# Designing a nanobody against a ribonuclease P protein

The target was the ribonuclease P protein component from Clostridiaceae, and the binder was a nanobody (VHH). All structures and binding outcomes here were predicted by computation, and none was measured.

Target sequence: MKETLRLRDKKVFGRIYKKGSSLANKYLVLFFMKNDLDVNRVGFIASKKVGKSTVRNRARRLMKESFRKFEIQLEKGYDIVIIARKNIVDVSGNDVDKAMKHALKKSKLLK

Starting nanobody: DVQLQASGGGSVQAGGSLRLSCVASQNISPDSAMGWYRQVPGSQRERVALIANGQTNYAGSVEGRFTISRDNAKNSIYLQMNNLKPEDSAVYYCRAYYSGSYWGQGTQVTVSS

Co-folded model of the target and the binder:
């Protein structure tokens, strides 16, 4: 992701959860908040509710790969946290792409 | 509060090089964004380069000519500016962004043709 920085700081996640907007669908929850950086930052989260560590790593990978497909189309200047829901582990990358597009479009983050 | 001290500005002919330095008064997590902005009189500050988690981001006008780097042991970031052009003339500010935004004092860069 050359146009987007990675978020890994849990304190920043907490602020986005408290002050940002959110949108959920069948497979993921999207939290987002305007930042002051004029570039996007994105974090990918899979909690223990999703499964064991190997399952969680796969869920994060699915979301990361899907997000990359839309990156060039994104509005800039947002901190974004994308959280896997339990059902994500049972579906194809195509289903994740549909869910990702839905969340980004409904959040008005797609151009 | 974090204090940022920028240095390394000066005058140079077009095609020349300068290296800016910015020292933070305390350690800033590598996960936090740091970078350089610039401002010409009458304009808003514009992003030049950002670095976070080893990832970099450049404004299109400087890509390929400028390189941002970070030395966590010295609490510092740097901007290597090569092939400078008159339109790069500006006051350059370093910035740290983590729980809020912190700005250094500006350092003037002047590029003559």
């Amino acid at each position: 992701m050359k146009e987007t920085l990675r978020l890994r700081d849990k304190k920043v996640f907490g602020r986005i959860y408290k002050k940002g907007s959110s949108l959920a669908n069948k497979y993921l929850v999207l939290f987002f908040m305007k930042n002051d950086l004029d570039v996007n930052r994105v974090g990918f989260i899979a909690s223990k509710k999703v499964g064991k560590s190997t399952v969680r790593n796969r869920a994060r990978r699915l979301m990361k790969e899907s997000f990359r497909k839309f990156e060039i189309q994104l509005e800039k200047g947002y901190d974004i946290v994308i959280i896997a829901r339990k059902n994500i582990v049972d579906v194809s990358g195509n289903d994740v792409d549909k869910a990702m597009k839905h969340a980004l479009k409904k959040s008005k983050l797609l151009k | 509060d974090v204090q940022l001290q920028a240095s390394g500005g000066g005058s140079v002919q077009a095609g020349g090089s300068l290296r800016l330095s910015c020292v933070a008064s305390q350690n800033i997590s590598p996960d936090s964004a740091m970078g350089w902005y610039r401002q010409v009189p009458g304009s808003q500050r514009e992003r030049v380069a950002l670095i976070a988690n080893g990832q970099t981001n450049y404004a299109g006008s400087v890509e390929g000519r400028f390189t941002i780097s970070r030395d966590n042991a010295k609490n510092s970031i740097y901007l290597q500016m090569n092939n400078l052009k008159p339109e790069d003339s500006a006051v350059y500010y370093c910035r740290a962004y983590y729980s809020g935004s912190y700005w250094g004092q500006g350092t003037q860069v002047t590029v003559s043709s």

Numbering runs sequentially along each chain, without an antibody scheme.

The starting design lay across the target's N-terminal region and its loop from N35 to V39. In CDR1, D31 rested against target D9 and A33 against target L37. Framework R47 formed a salt bridge with target D38. In CDR2, L50 touched target L5, L37 and V39, while N53 and Q55 hydrogen-bonded to the backbone of target R6. In CDR3, R95 bonded to the backbone of target D36, and Y97 lay against target D36, L37 and R41.

Each round mutated the working design, meaning the best so far, and was compared with it.

## Round 1: D31S/Y97L

D31S/Y97L was predicted to bind far more weakly and was dropped. No reliable pose emerged, so the new contacts were unknown. Leucine lacks the broad ring and hydroxyl that Y97 had set beside target D36, L37 and R41, but this pair alone could not show which mutation was responsible.

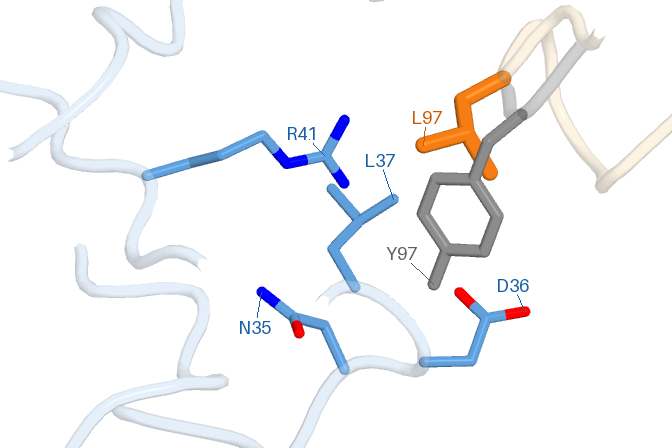
Y97L beside target N35, D36, L37 and R41, with the old side chain gray, the new one orange and target residues blue. In every panel, a dashed line is a polar contact in that particular model; some don't hold up in repeat predictions, and the text doesn't count them.

## Round 2: D31S/S99L

D31S/S99L was expected to enhance affinity and became the working design. In CDR3, S99 had only grazed target R15, whereas leucine lay against V12 and R15 of the target helix and made a backbone hydrogen bond to R15. S31 kept the contact with target D9 without placing two negative charges together. Either change could have helped, and the tolerance of D31S here cast suspicion on Y97L in round 1.

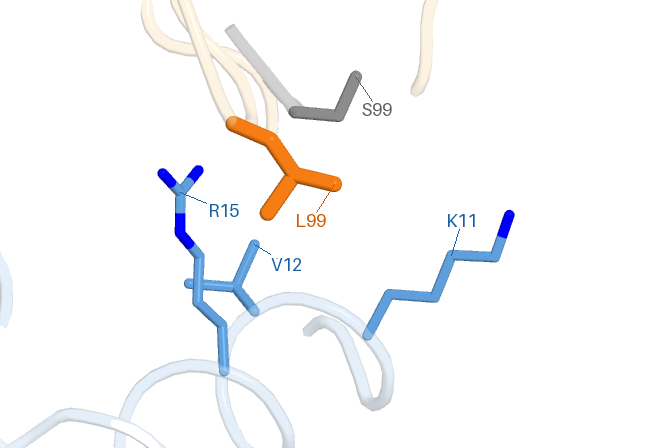
S99L near target K11, V12 and R15.

## Round 3: L50Q/Y97G

L50Q/Y97G was far inferior by the score and was discarded. The model could not place it with any certainty. Glutamine put a polar group where L50 had met hydrophobic target L5 and V39, and glycine removed the ring lying along target N35, D36, L37 and R41. Both losses were plausible causes.

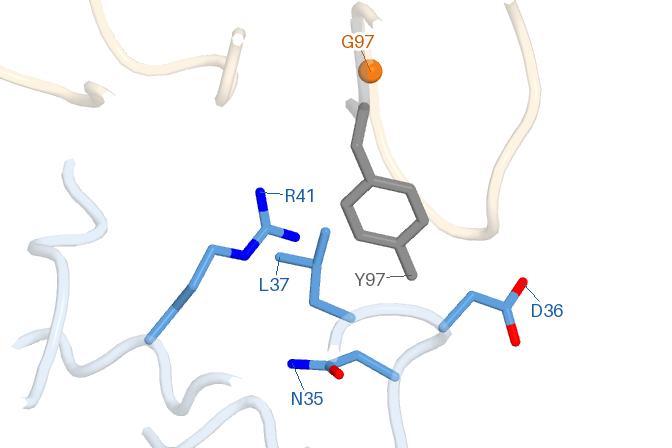
Y97G, laid onto the earlier design's pose, with target N35, D36, L37 and R41.

## Round 4: N53G

N53G was expected to reduce affinity, so the asparagine stayed. It had bonded to the backbone of target R6 and leaned on R8, while glycine offered only a backbone bond to target R8. Binder L99 also lost its packing against target R15, and Y98 its bond to target R41, suggesting that the effect spread beyond CDR2.

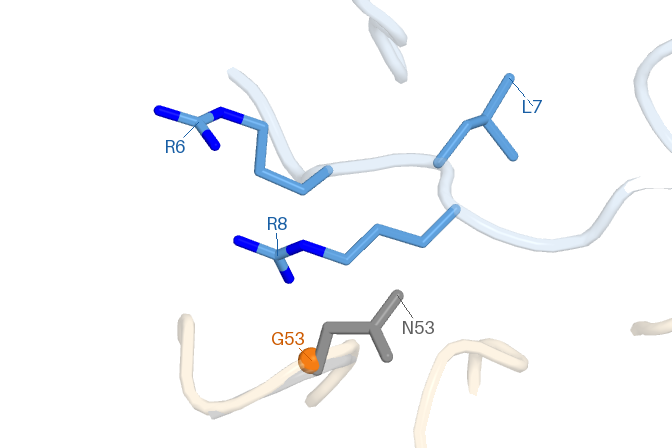
N53G with target R6, L7 and R8.

## Round 5: A52M

With A52M, predicted binding became much tighter, and the mutation was carried forward. Alanine in CDR2 had reached only target L5, but methionine reached L5, L7 and R41. Its long, flexible, nonpolar side chain probably filled space that alanine had left empty. Binder S31 gained a hydrogen bond to target D9, while S29 lost its own and N53 lost its bond to target R6.

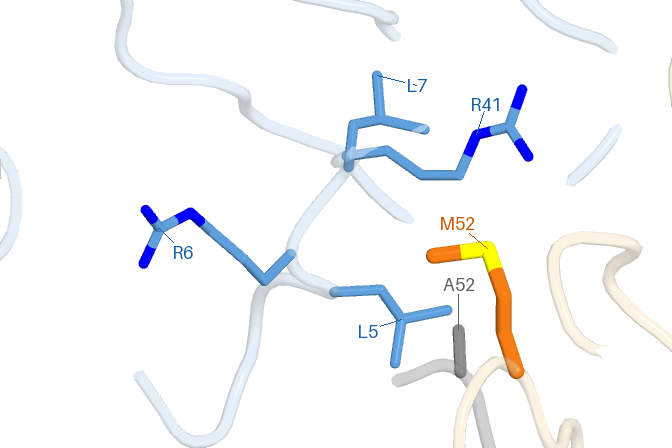
A52M among target L5, R6, L7 and R41.

## Round 6: S31V/R95S

S31V/R95S left predicted affinity about the same and was not kept. Valine could not hydrogen-bond to target D9, and S95 lost the arginine's hold on target D36. New contacts, including binder Y37 against target L37 and Y98 against target K11, may have compensated.

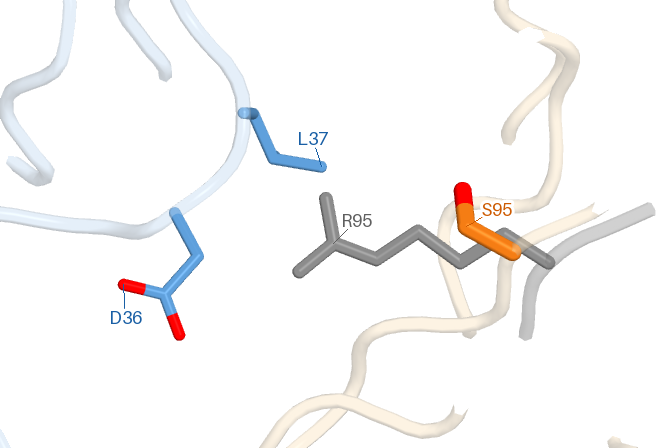
R95S near target D36 and L37.

## Round 7: S32A/A33V

S32A/A33V was superior by the score and became the working design. Position 32 had no lasting target contact before or after, and position 33 touched target L37 in both forms. Valine may have fitted that leucine more snugly, but no new contact explained the gain, and the mutations were not tested separately.

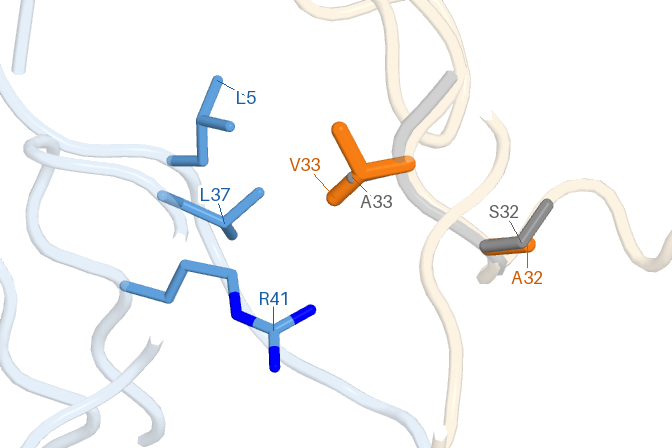
A33V and S32A with target L5, L37 and R41.

## Round 8: S31Y/V33D

A large drop in affinity was predicted for S31Y/V33D, and it was set aside. Y31 still touched target D9 but lost the hydrogen bond. D33 pressed a charge against hydrophobic target L37, which is usually costly, though the bulky tyrosine could also have contributed.

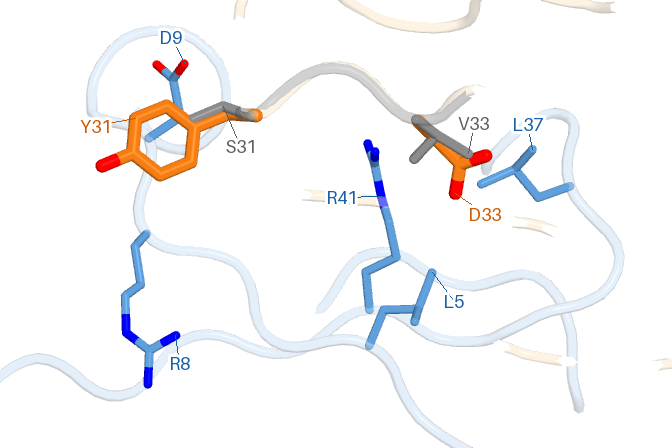
V33D and S31Y with target L5, R8, D9, L37 and R41.

## Round 9: S31A

S31A was about level by the score, and serine remained. Alanine still touched target D9 but could not hydrogen-bond to it. That bond therefore seemed to be worth little and was unlikely to explain round 8.

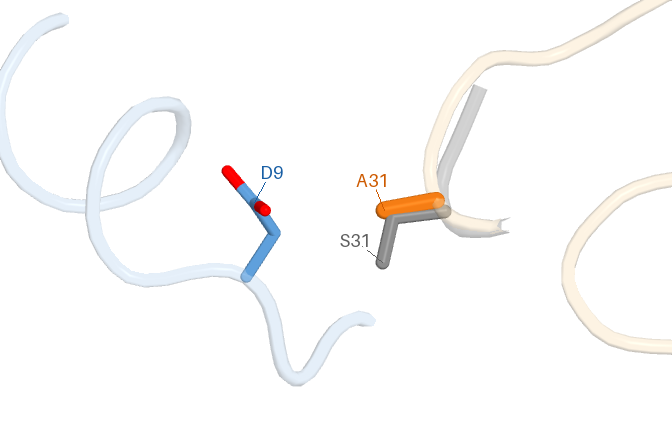
S31A beside target D9.

## Round 10: N57G/L99F

N57G/L99F was predicted to bind more weakly and was not adopted. Glycine gave up faint CDR2 contacts with target K2, E3, L5 and V39. Phenylalanine added target K11 to V12 and R15 but lost the backbone bond to R15, and binder Y97 no longer lay against target R41. The larger ring may have shifted CDR3, or glycine may have loosened CDR2.

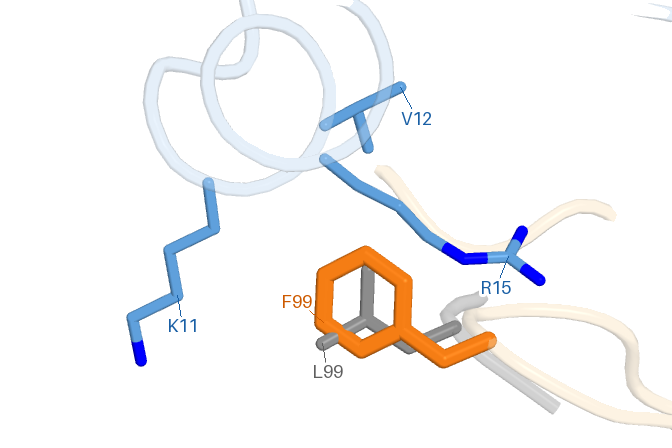
L99F with target K11, V12 and R15.

## Round 11: G54T

No appreciable change in affinity was expected from G54T, so the working design stood. Neither residue at this CDR2 position held a contact with the target, which probably explains the tolerance.

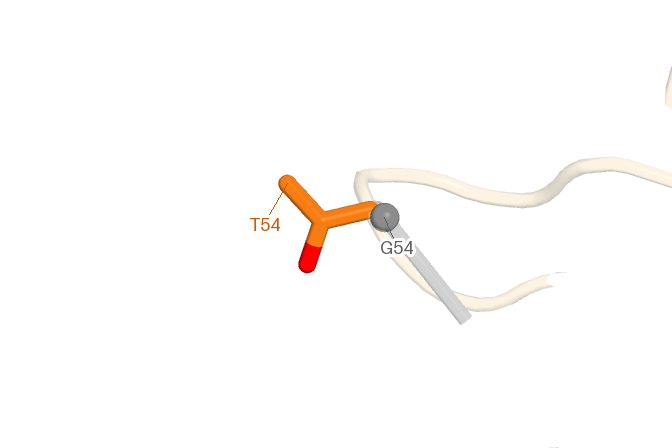
G54T, with no target residue close enough to be drawn.

## Round 12: Q55Y

Q55Y was expected to reduce affinity sharply and was rejected. Glutamine had lain against target L5 and R6 and hydrogen-bonded to the R6 backbone. Tyrosine still touched R6 and found a bond to target R8, but lost both L5 and the backbone bond. The slim amide apparently suited this stretch better than a rigid ring.

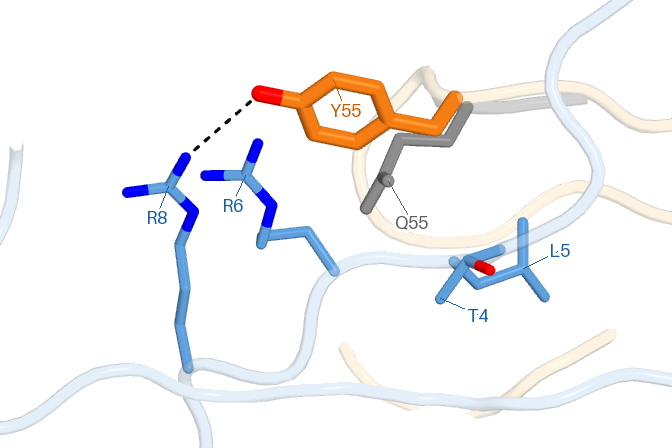
Q55Y with target T4, L5, R6 and R8.

## Round 13: V33G/L99G

By the score, V33G/L99G was far inferior, and it went no further. No dependable complex was predicted. The glycines removed nonpolar side chains facing target L37 and target V12 and R15, and may also have made both binder loops floppier.

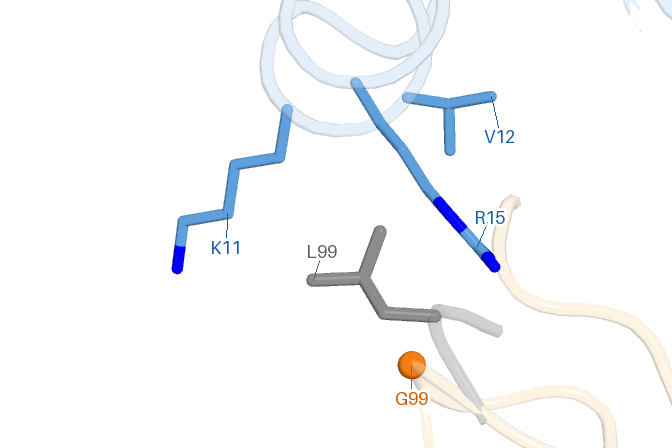
L99G, laid onto the earlier design's pose, with target K11, V12 and R15.

## Round 14: R95K/L99D

Predicted affinity was essentially unchanged by R95K/L99D, which was not retained. Lysine kept the bond to the backbone of target D36 but lost the salt bridge, and D99 only brushed target R15. New hydrogen bonds from binder Y98 to target R15 and from S101 to target D36 may have made up the difference. Leucine at 99 thus appeared replaceable in this combination.

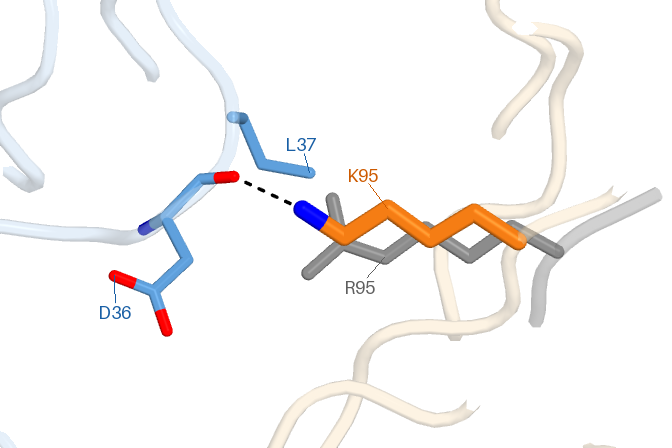
R95K near target D36 and L37.

## Round 15: Q55M/L99Q

Q55M/L99Q was predicted to bind much more weakly and was abandoned. Methionine still lay against target L5 and R6 but could not bond to the R6 backbone, and Q99 lost steady contact with the target. Together with round 12, this suggested that the Q55 hydrogen bond mattered, although L99Q may have shared the blame.

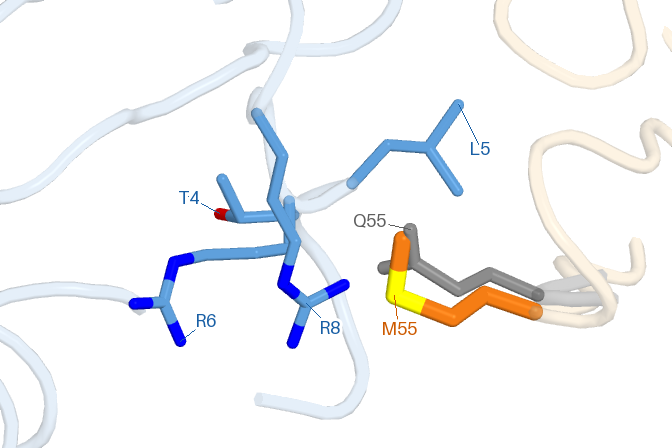
Q55M with target T4, L5, R6 and R8.

## Round 16: V33P/L50G

V33P/L50G was expected to reduce affinity greatly and was discarded. Its pose was too uncertain to interpret. Proline could have distorted CDR1 beside target L37, while glycine removed the side chain that had covered target V39.

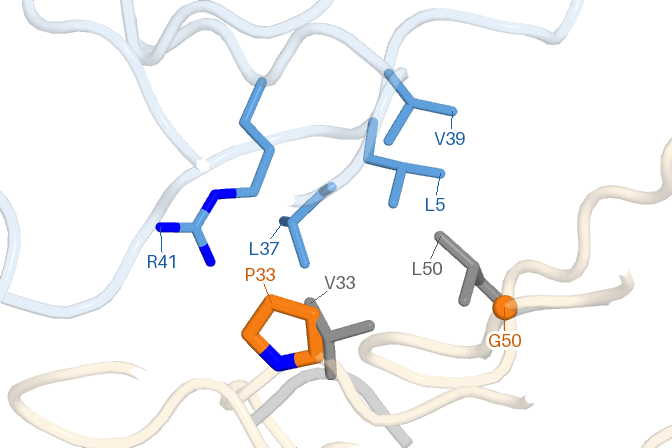
V33P and L50G with target L5, L37, V39 and R41.

## Round 17: T56E/R95H

T56E/R95H was inferior by the score and was not kept. Glutamate lost the threonine's faint contact with target L5, and histidine only skimmed target D36 and L37, without the salt bridge or backbone bond. Because serine and lysine at 95 had been tolerated in other pairs, those lost bonds did not clearly explain the decline.

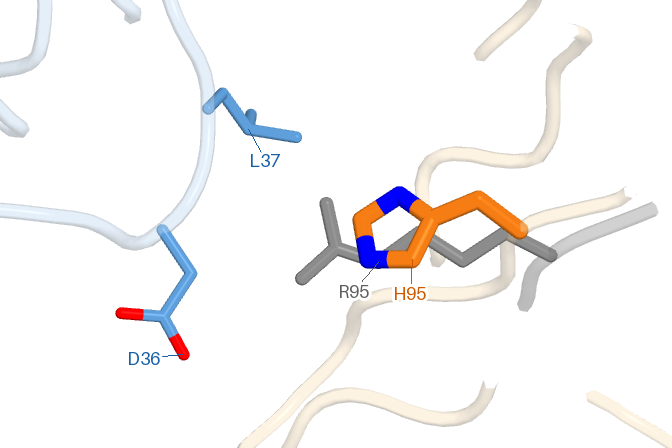
R95H near target D36 and L37.

## The final design

The best design came from round 7 and carried D31S/S32A/A33V/A52M/S99L. It was predicted to bind far more tightly than the start, with a confidently modelled interface.

Final nanobody: DVQLQASGGGSVQAGGSLRLSCVASQNISPSAVMGWYRQVPGSQRERVALIMNGQTNYAGSVEGRFTISRDNAKNSIYLQMNNLKPEDSAVYYCRAYYLGSYWGQGTQVTVSS

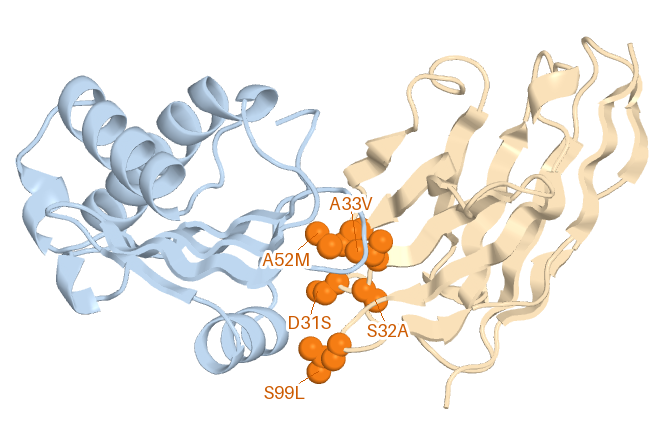
The final complex, with the target pale blue, the binder pale orange and side chains that differ from the start as orange spheres.

## What this target wants from a binder

The predictions favored nonpolar side chains against the target's L5, L7, L37 and V39. The clearest case was binder M52, reaching target L5, L7 and R41. Binder V33, L50 and Y97 also appeared to carry the interface, though they were only changed in pairs. Along the target's R6 and R8, the predictions favored the amides of binder Q55 and N53.

Binder L99 suited target V12 and R15, although aspartate was tolerated in one pair. Positions 31 and 95, facing target D9 and D36, were more forgiving, with serine, alanine or valine accepted at 31. Binder R47 kept its salt bridge with target D38 but was never varied.

The predictions argued against replacing Q55 or shortening N53 to glycine. With less certainty, they also disfavored removing the Y97 ring, putting glutamine or glycine at 50, and putting aspartate, glycine or proline at 33.